Biochemist: The target is 2-amino-4-deoxychorismate dehydrogenase: MEVCILMGSPKKKGNTAAILKPFIEELENYNSNIEVIWLYDCKIEPCIACKKCQDNLFDFGCYCKDDVQKIFKKILMCDLIVFATPIYSWYCTSPMKALLDRLVYGMNKYYGNEKGPALWAGKSVALITTCGYRPEKGADIWENGMKRYCKHSQLKYIGMLVERDLGKPNFMNKEKEEHSRQFAKQIYYILSNSIELDNC

The starting minibinder is: SSEMEWLKKFLVRILRKFKRFIKELKISIEEIKNSEDGESEDNLEEIEDLEELLADVQERYEIMFKAIKKEKGKELLNQVKEELKKQ

Computed backbone of the complex, before any changes:
Amino acid sequence: MEVCILMGSPKKKGNTAAILKPFIEELENYNSNIEVIWLYDCKIEPCIACKKCQDNLFDFGCYCKDDVQKIFKKILMCDLIVFATPIYSWYCTSPMKALLDRLVYGMNKYYGNEKGPALWAGKSVALITTCGYRPEKGADIWENGMKRYCKHSQLKYIGMLVERDLGKPNFMNKEKEEHSRQFAKQIYYILSNSIELDNC
Amino acid sequence: SSEMEWLKKFLVRILRKFKRFIKELKISIEEIKNSEDGESEDNLEEIEDLEELLADVQERYEIMFKAIKKEKGKELLNQVKEELKKQ
């Protein structure tokens, strides 16, 4: 299983990164190939909605030659896309939002003169989220936005792992570690059943 | 050429994911229809949403073949179709 984790946090040793560790370890036990892309280490310009990407049905086609060019190609080769982010102002972080805007045009060839494909159709999406408020109040807008984003993009939304971050020491504990490992197990089960159907 | 071989493998991989997604949507729709609560208002709304998505994915699957022929030519299209039969 090829996994692309898009990491929206600026904090390499922060709590969102801490939740990712057990998740990654569990997937590696299933011989998954995992790449983590730290979006704050990338040059990601905002989309200007010029729609030039619509002129190329089988490539990104964006004129902007920033790091989204390589991120696009990495996503195309994966089975699972993980959007990992703390909640900033009720949504994902700004580089992740910029990436989402660039990809919704670049992957979905819906907006040109001819109706084209969604290049990432059928890939699975999972969210890993930390938020200061209770998840039903702090992460609900982000999750609902991503459900609509996935439906529009013909992506398979799997679910969200969310943990409350009160800004106190000792954020990680046995319960959060187990939640993260169980989320990875659940995803592996879903995707393994999907792979069996493809091979039938 | 090696570039054309890579493109063929890439397109086959995408189209196999399309086919899998179509199959999974059909299975999900049937599972909800056959559940004890299959005719509940919530389940009927979910079926409608899934059927809309299924129709959309099926349409774009067919568009993919037209786009390959137009932008890359009939020979690559035929090779991609042959590889898809080998599932």

Structural biologist: All structures and binding changes here are computed predictions, unconfirmed by measurement.

Biochemist: Does Glu24Leu/Arg60Met in the binder strengthen or weaken the complex?

Structural biologist: It's predicted to weaken it. Glu24 forms a salt bridge with target Lys156 and a hydrogen bond with Ser194, while Arg60 bonds to the target's Gly116 backbone. The variant can't be placed reliably, and I can't separate the two swaps.

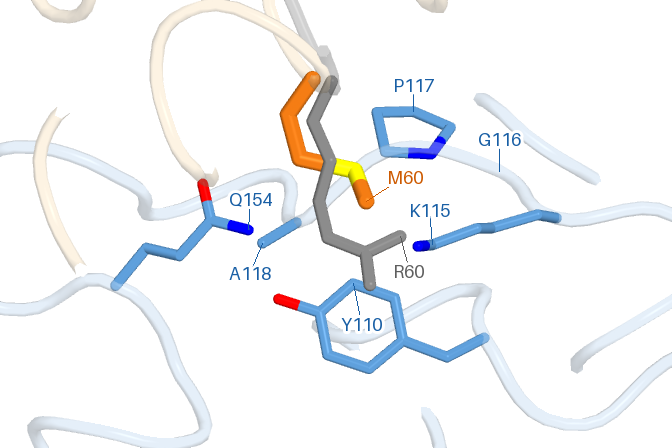
Arg60Met near target Tyr110, Lys115 and Gln154, with the old side chain gray, the new one orange and target residues blue. The close-ups each come from a single predicted structure, whose polar contacts are dashed; the discussion ignores those that don't recur across predictions.

Biochemist: Is Leu11Trp/Ile63Thr worse at binding than the parent sequence?

Structural biologist: Yes, worse in the model. Leu11 rests against target Phe58, and Ile63 against target Lys115 and Gly116. Tryptophan may crowd its site, or threonine cover too little, but no dependable structure emerges.

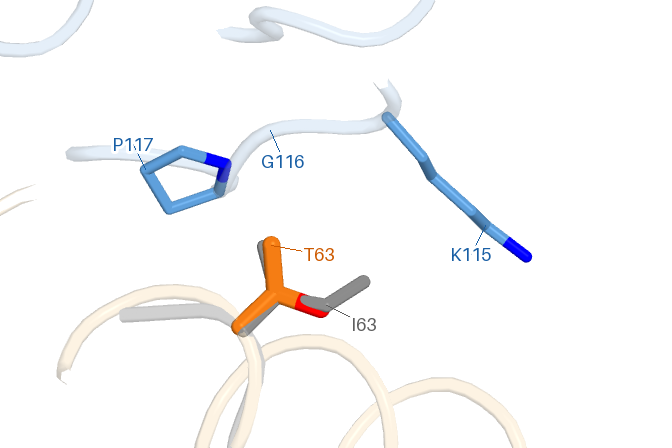
Ile63Thr, overlaid on the parent's pose, beside target Lys115, Gly116 and Pro117.

Biochemist: So if I introduce Glu24Ala/Gln87Leu, does binding go down?

Structural biologist: Yes, it's expected to drop, with no clear binding mode. Gln87 only grazes target Asp198 and Asn199, so I suspect the loss of Glu24's polar bonds, though this step doesn't isolate it.

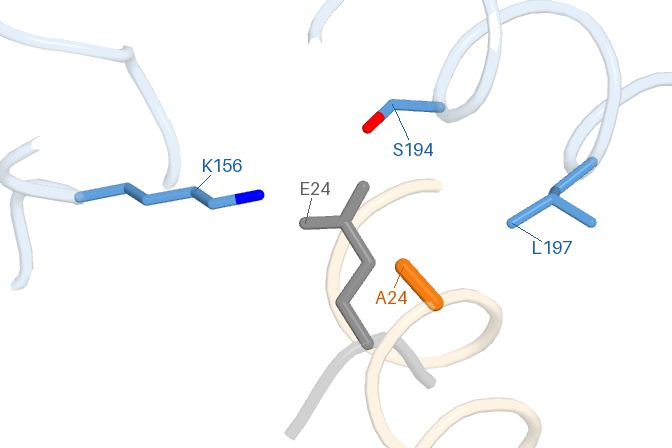
Glu24Ala with target Lys156, Ser194 and Leu197.

Biochemist: Does binding get worse or better with Phe21Gln/Lys23Phe?

Structural biologist: Worse, the prediction says. In the first helix, Phe21 lies against target Gly122 and Gln154, and Lys23 bonds to the target's Leu197 backbone. The swaps remove a ring from one site and a hydrogen-bond donor from the other; the new contacts are uncertain.

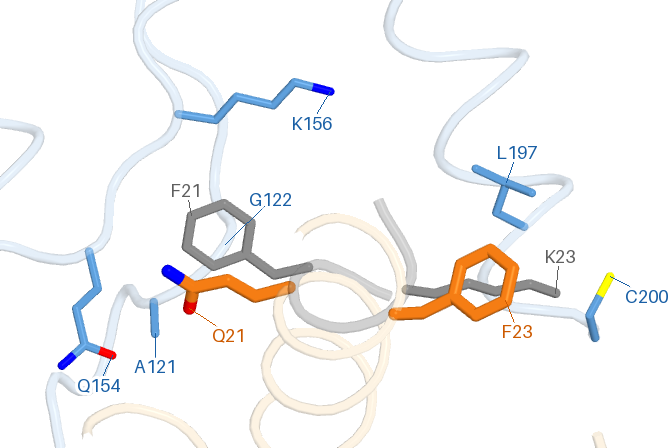
Phe21Gln/Lys23Phe with target Gly122, Gln154 and Leu197.

Biochemist: Does Ile68Phe strengthen or weaken the complex?

Structural biologist: It weakens the modelled complex. Ile68, in the second helix, touches target Phe58. The variant has no trustworthy placement, but a ring may be too bulky where binder Leu11, Met64 and Ala67 already surround that residue.

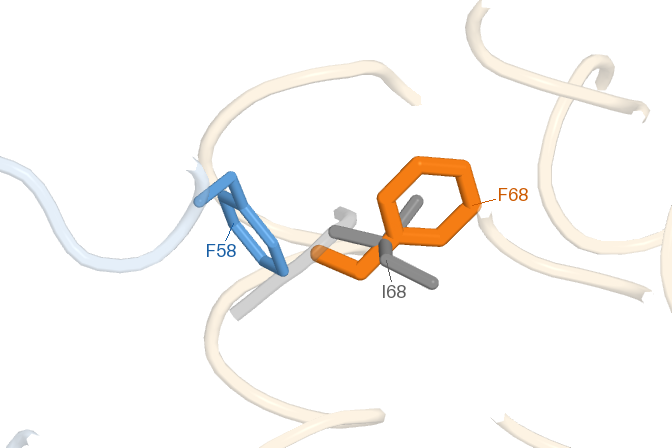
Ile68Phe beside target Phe58.

Biochemist: Is Phe21Leu a worse binder than the parent sequence?

Structural biologist: Yes, it's predicted to be worse. Leucine's contacts are unresolved, but it remains hydrophobic, which suggests that target Gly122 and Gln154 prefer the ring's broad, flat face.

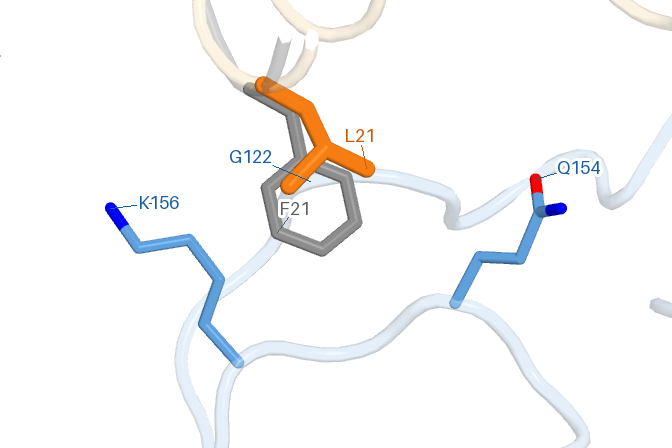
Phe21Leu with target Gly122, Gln154 and Lys156.

Biochemist: If I introduce Arg13Asn, does binding go down?

Structural biologist: Yes, computed binding drops. Arg13 pairs with target Asp79 and bonds to the Met77 backbone. Asparagine is neutral and probably too short to reach, although I have no firm structure for it.

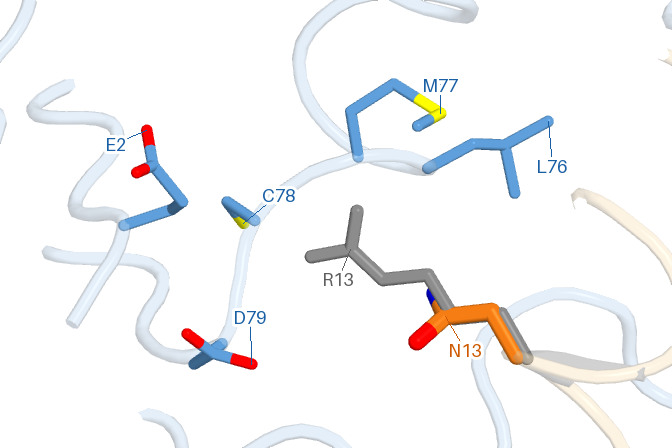
Arg13Asn with target Leu76, Met77 and Asp79.

Biochemist: Can you tell me whether binding gets worse or better with Arg60Asn?

Structural biologist: Far better, by prediction, and this becomes the parent sequence. Arginine holds its positive charge near target Lys115. Asparagine instead sits against target Pro117 and hydrogen-bonds to the Ala118 backbone and Gln154. Relieving repulsion while adding short-range bonds probably suits this loop. Binder Phe18, Phe21 and Leu53 also gain packing, though Lys70 loses its salt bridge to target Glu114.

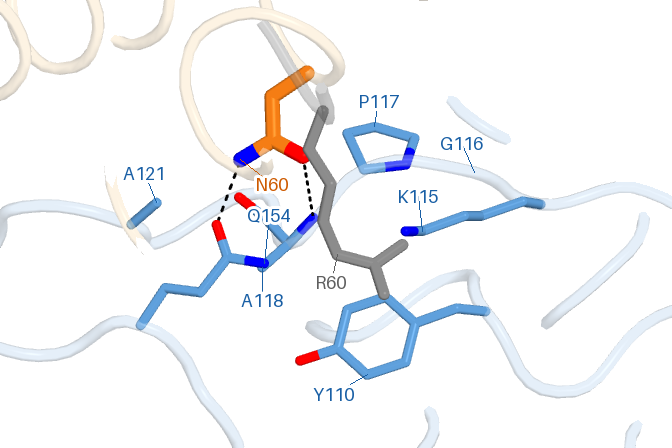
Arg60Asn with target Lys115, Pro117, Ala118 and Gln154.

Biochemist: Does Arg13Trp/Ile68Asp strengthen or weaken the complex?

Structural biologist: It's predicted to weaken it greatly, and the binder sits differently. Trp13 touches target Leu76 but lacks arginine's bonds to Met77 and Asp79. Asp68 gives up target Phe58 and finds no stable partner. Either loss could matter.

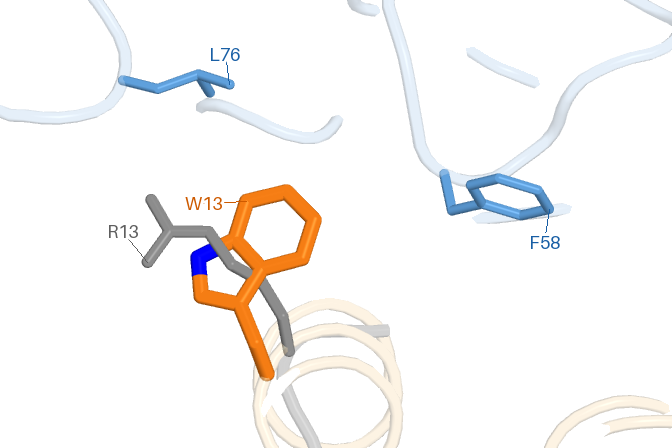
Arg13Trp, with the old binder overlaid on the new pose, and target Phe58 and Leu76.

Biochemist: Is Leu7Tyr/Ile14Gln worse at binding than the parent sequence?

Structural biologist: No, it's better in the model, and both swaps carry forward. Leu7 only brushes target Phe58, whereas tyrosine settles against it. Ile14 touches target Leu76, whereas glutamine hydrogen-bonds to target Lys123 and the backbones of Leu119 and Ala121. A polar group can pay its way at an interface when it finds such partners, but either swap could be responsible.

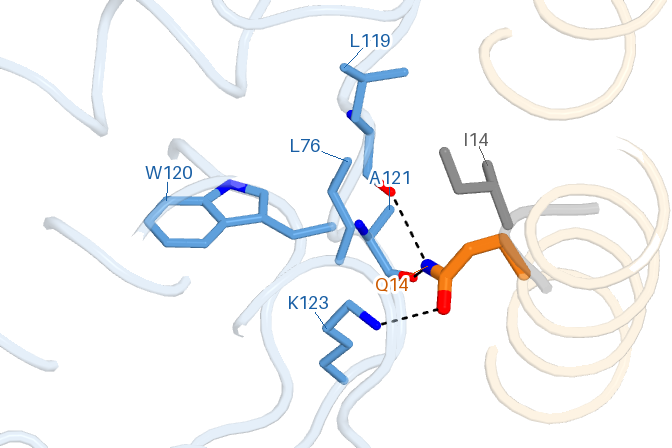
Ile14Gln with target Leu76, Leu119, Ala121 and Lys123.

Biochemist: So if I add Phe18Ile/Ile63Leu, does binding go down?

Structural biologist: No, predicted binding goes up, giving a new parent sequence. Residue 18 still meets target Ala121, and residue 63 still covers target Lys115 through Pro117, so their contacts don't explain it. Elsewhere, binder Tyr7 gains a hydrogen bond to target Asp59 and binder Ala67 reaches target Leu57, perhaps through subtle resettling.

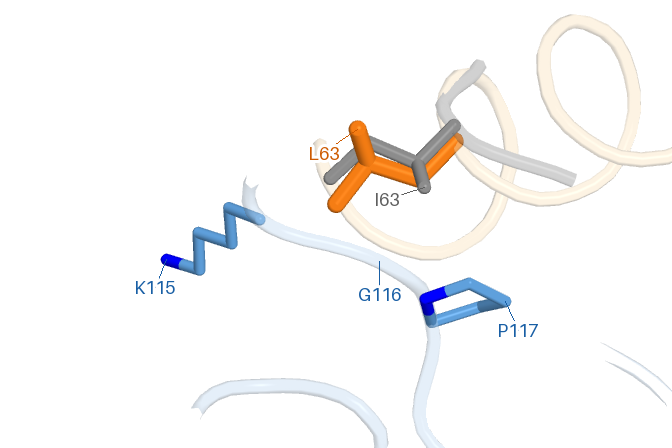
Ile63Leu with target Lys115, Gly116 and Pro117.

Biochemist: Does binding get worse or better with Ala67Ser?

Structural biologist: Most likely neither; the predictions are comparable, so alanine stays. Both side chains fit against target Leu57, Phe58 and Pro117, and the added hydroxyl seems merely tolerated.

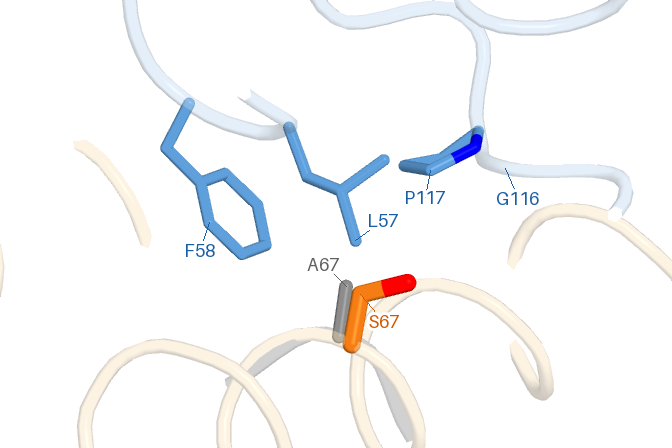
Ala67Ser with target Leu57, Phe58 and Pro117.

Biochemist: Does Lys23Arg/Leu63His strengthen or weaken the complex?

Structural biologist: It's expected to weaken it. Arg23 gains a salt bridge with target Asp198 but loses lysine's bonds to the Leu197 and Cys200 backbones. His63 touches the same target loop as leucine, with a more polar surface. The lost bonds or the added polarity may outweigh the new bridge.

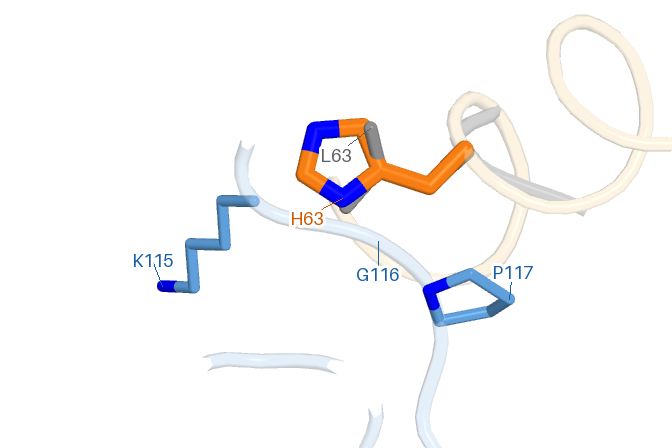
Leu63His with target Lys115, Gly116 and Pro117.

Biochemist: Is Leu11Trp/Asn60Leu worse than the parent sequence?

Structural biologist: Yes, predicted binding is far worse, with no reliable arrangement. Leucine's side chain can't replace Asn60's bond to the target's Ala118 backbone, and tryptophan may crowd target Phe58. Both steps containing Leu11Trp fare badly, but neither tests it alone.

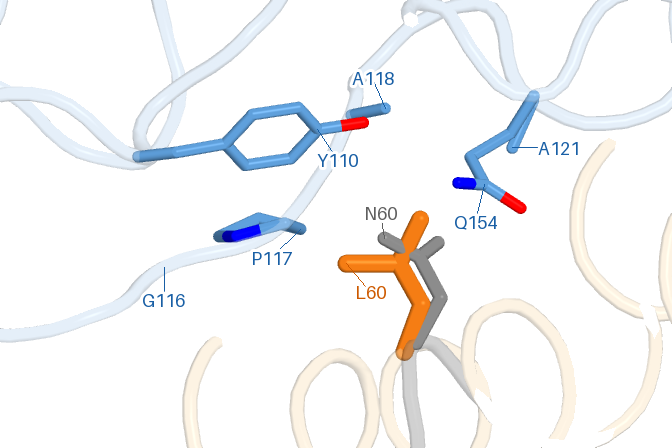
Asn60Leu with target Pro117, Ala118 and Gln154.

Biochemist: If I introduce Gln14Tyr/Asn60Tyr, does binding go down?

Structural biologist: Yes, it drops sharply in the model. Tyr14 leans on target Leu119 without glutamine's hydrogen bonds. Tyr60 lies along target Lys115 through Pro117, losing the Ala118 bond. The rings probably can't put their hydroxyls where the compact amides find partners.

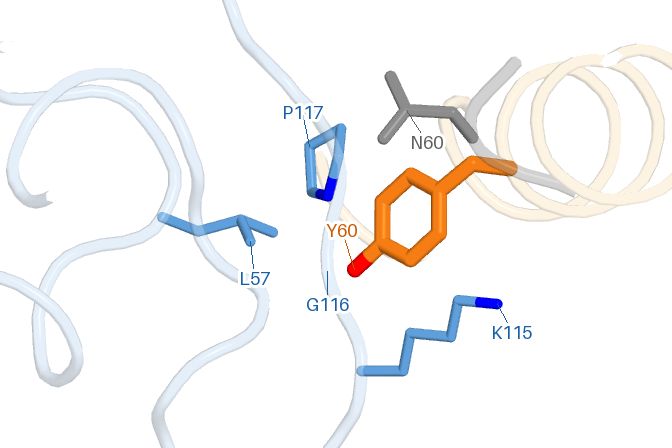
Asn60Tyr, with the old binder overlaid on the new pose, and target Lys115, Gly116 and Pro117.

Biochemist: Which design comes out best overall?

Structural biologist: The one carrying Leu7Tyr/Ile14Gln/Phe18Ile/Arg60Asn/Ile63Leu, predicted to bind far better than the start: SSEMEWYKKFLVRQLRKIKRFIKELKISIEEIKNSEDGESEDNLEEIEDLEELLADVQENYELMFKAIKKEKGKELLNQVKEELKKQ

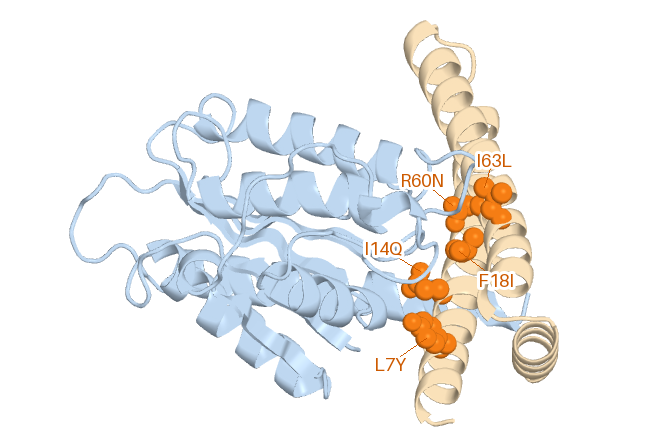
The final complex, with the target pale blue, the binder pale orange and side chains that differ from the start as orange spheres.

Biochemist: What does this target want from a binder?

Structural biologist: The predictions favor compact amides that bond to the target's loop backbone from Ala118 to Ala121. Binder Asn60 has the clearest support, while Gln14 arrives together with Tyr7. Around target Phe58, they favor moderately sized hydrophobic residues at binder positions 11 and 68, and accept alanine or serine at 67. They also favor an aromatic ring at 21 and, as a pair, Ile18 and Leu63.

Among charged residues, they favor keeping Arg13 for target Asp79 and, less certainly, Glu24 for target Lys156 and Lys23 for the target's Leu197 backbone. They argue against positive charge at 60, shortening Arg13, shrinking Phe21 or enlarging Ile68. From paired swaps only, they also disfavor tryptophan at 11 and hydrophobic or aromatic replacements for the two amides.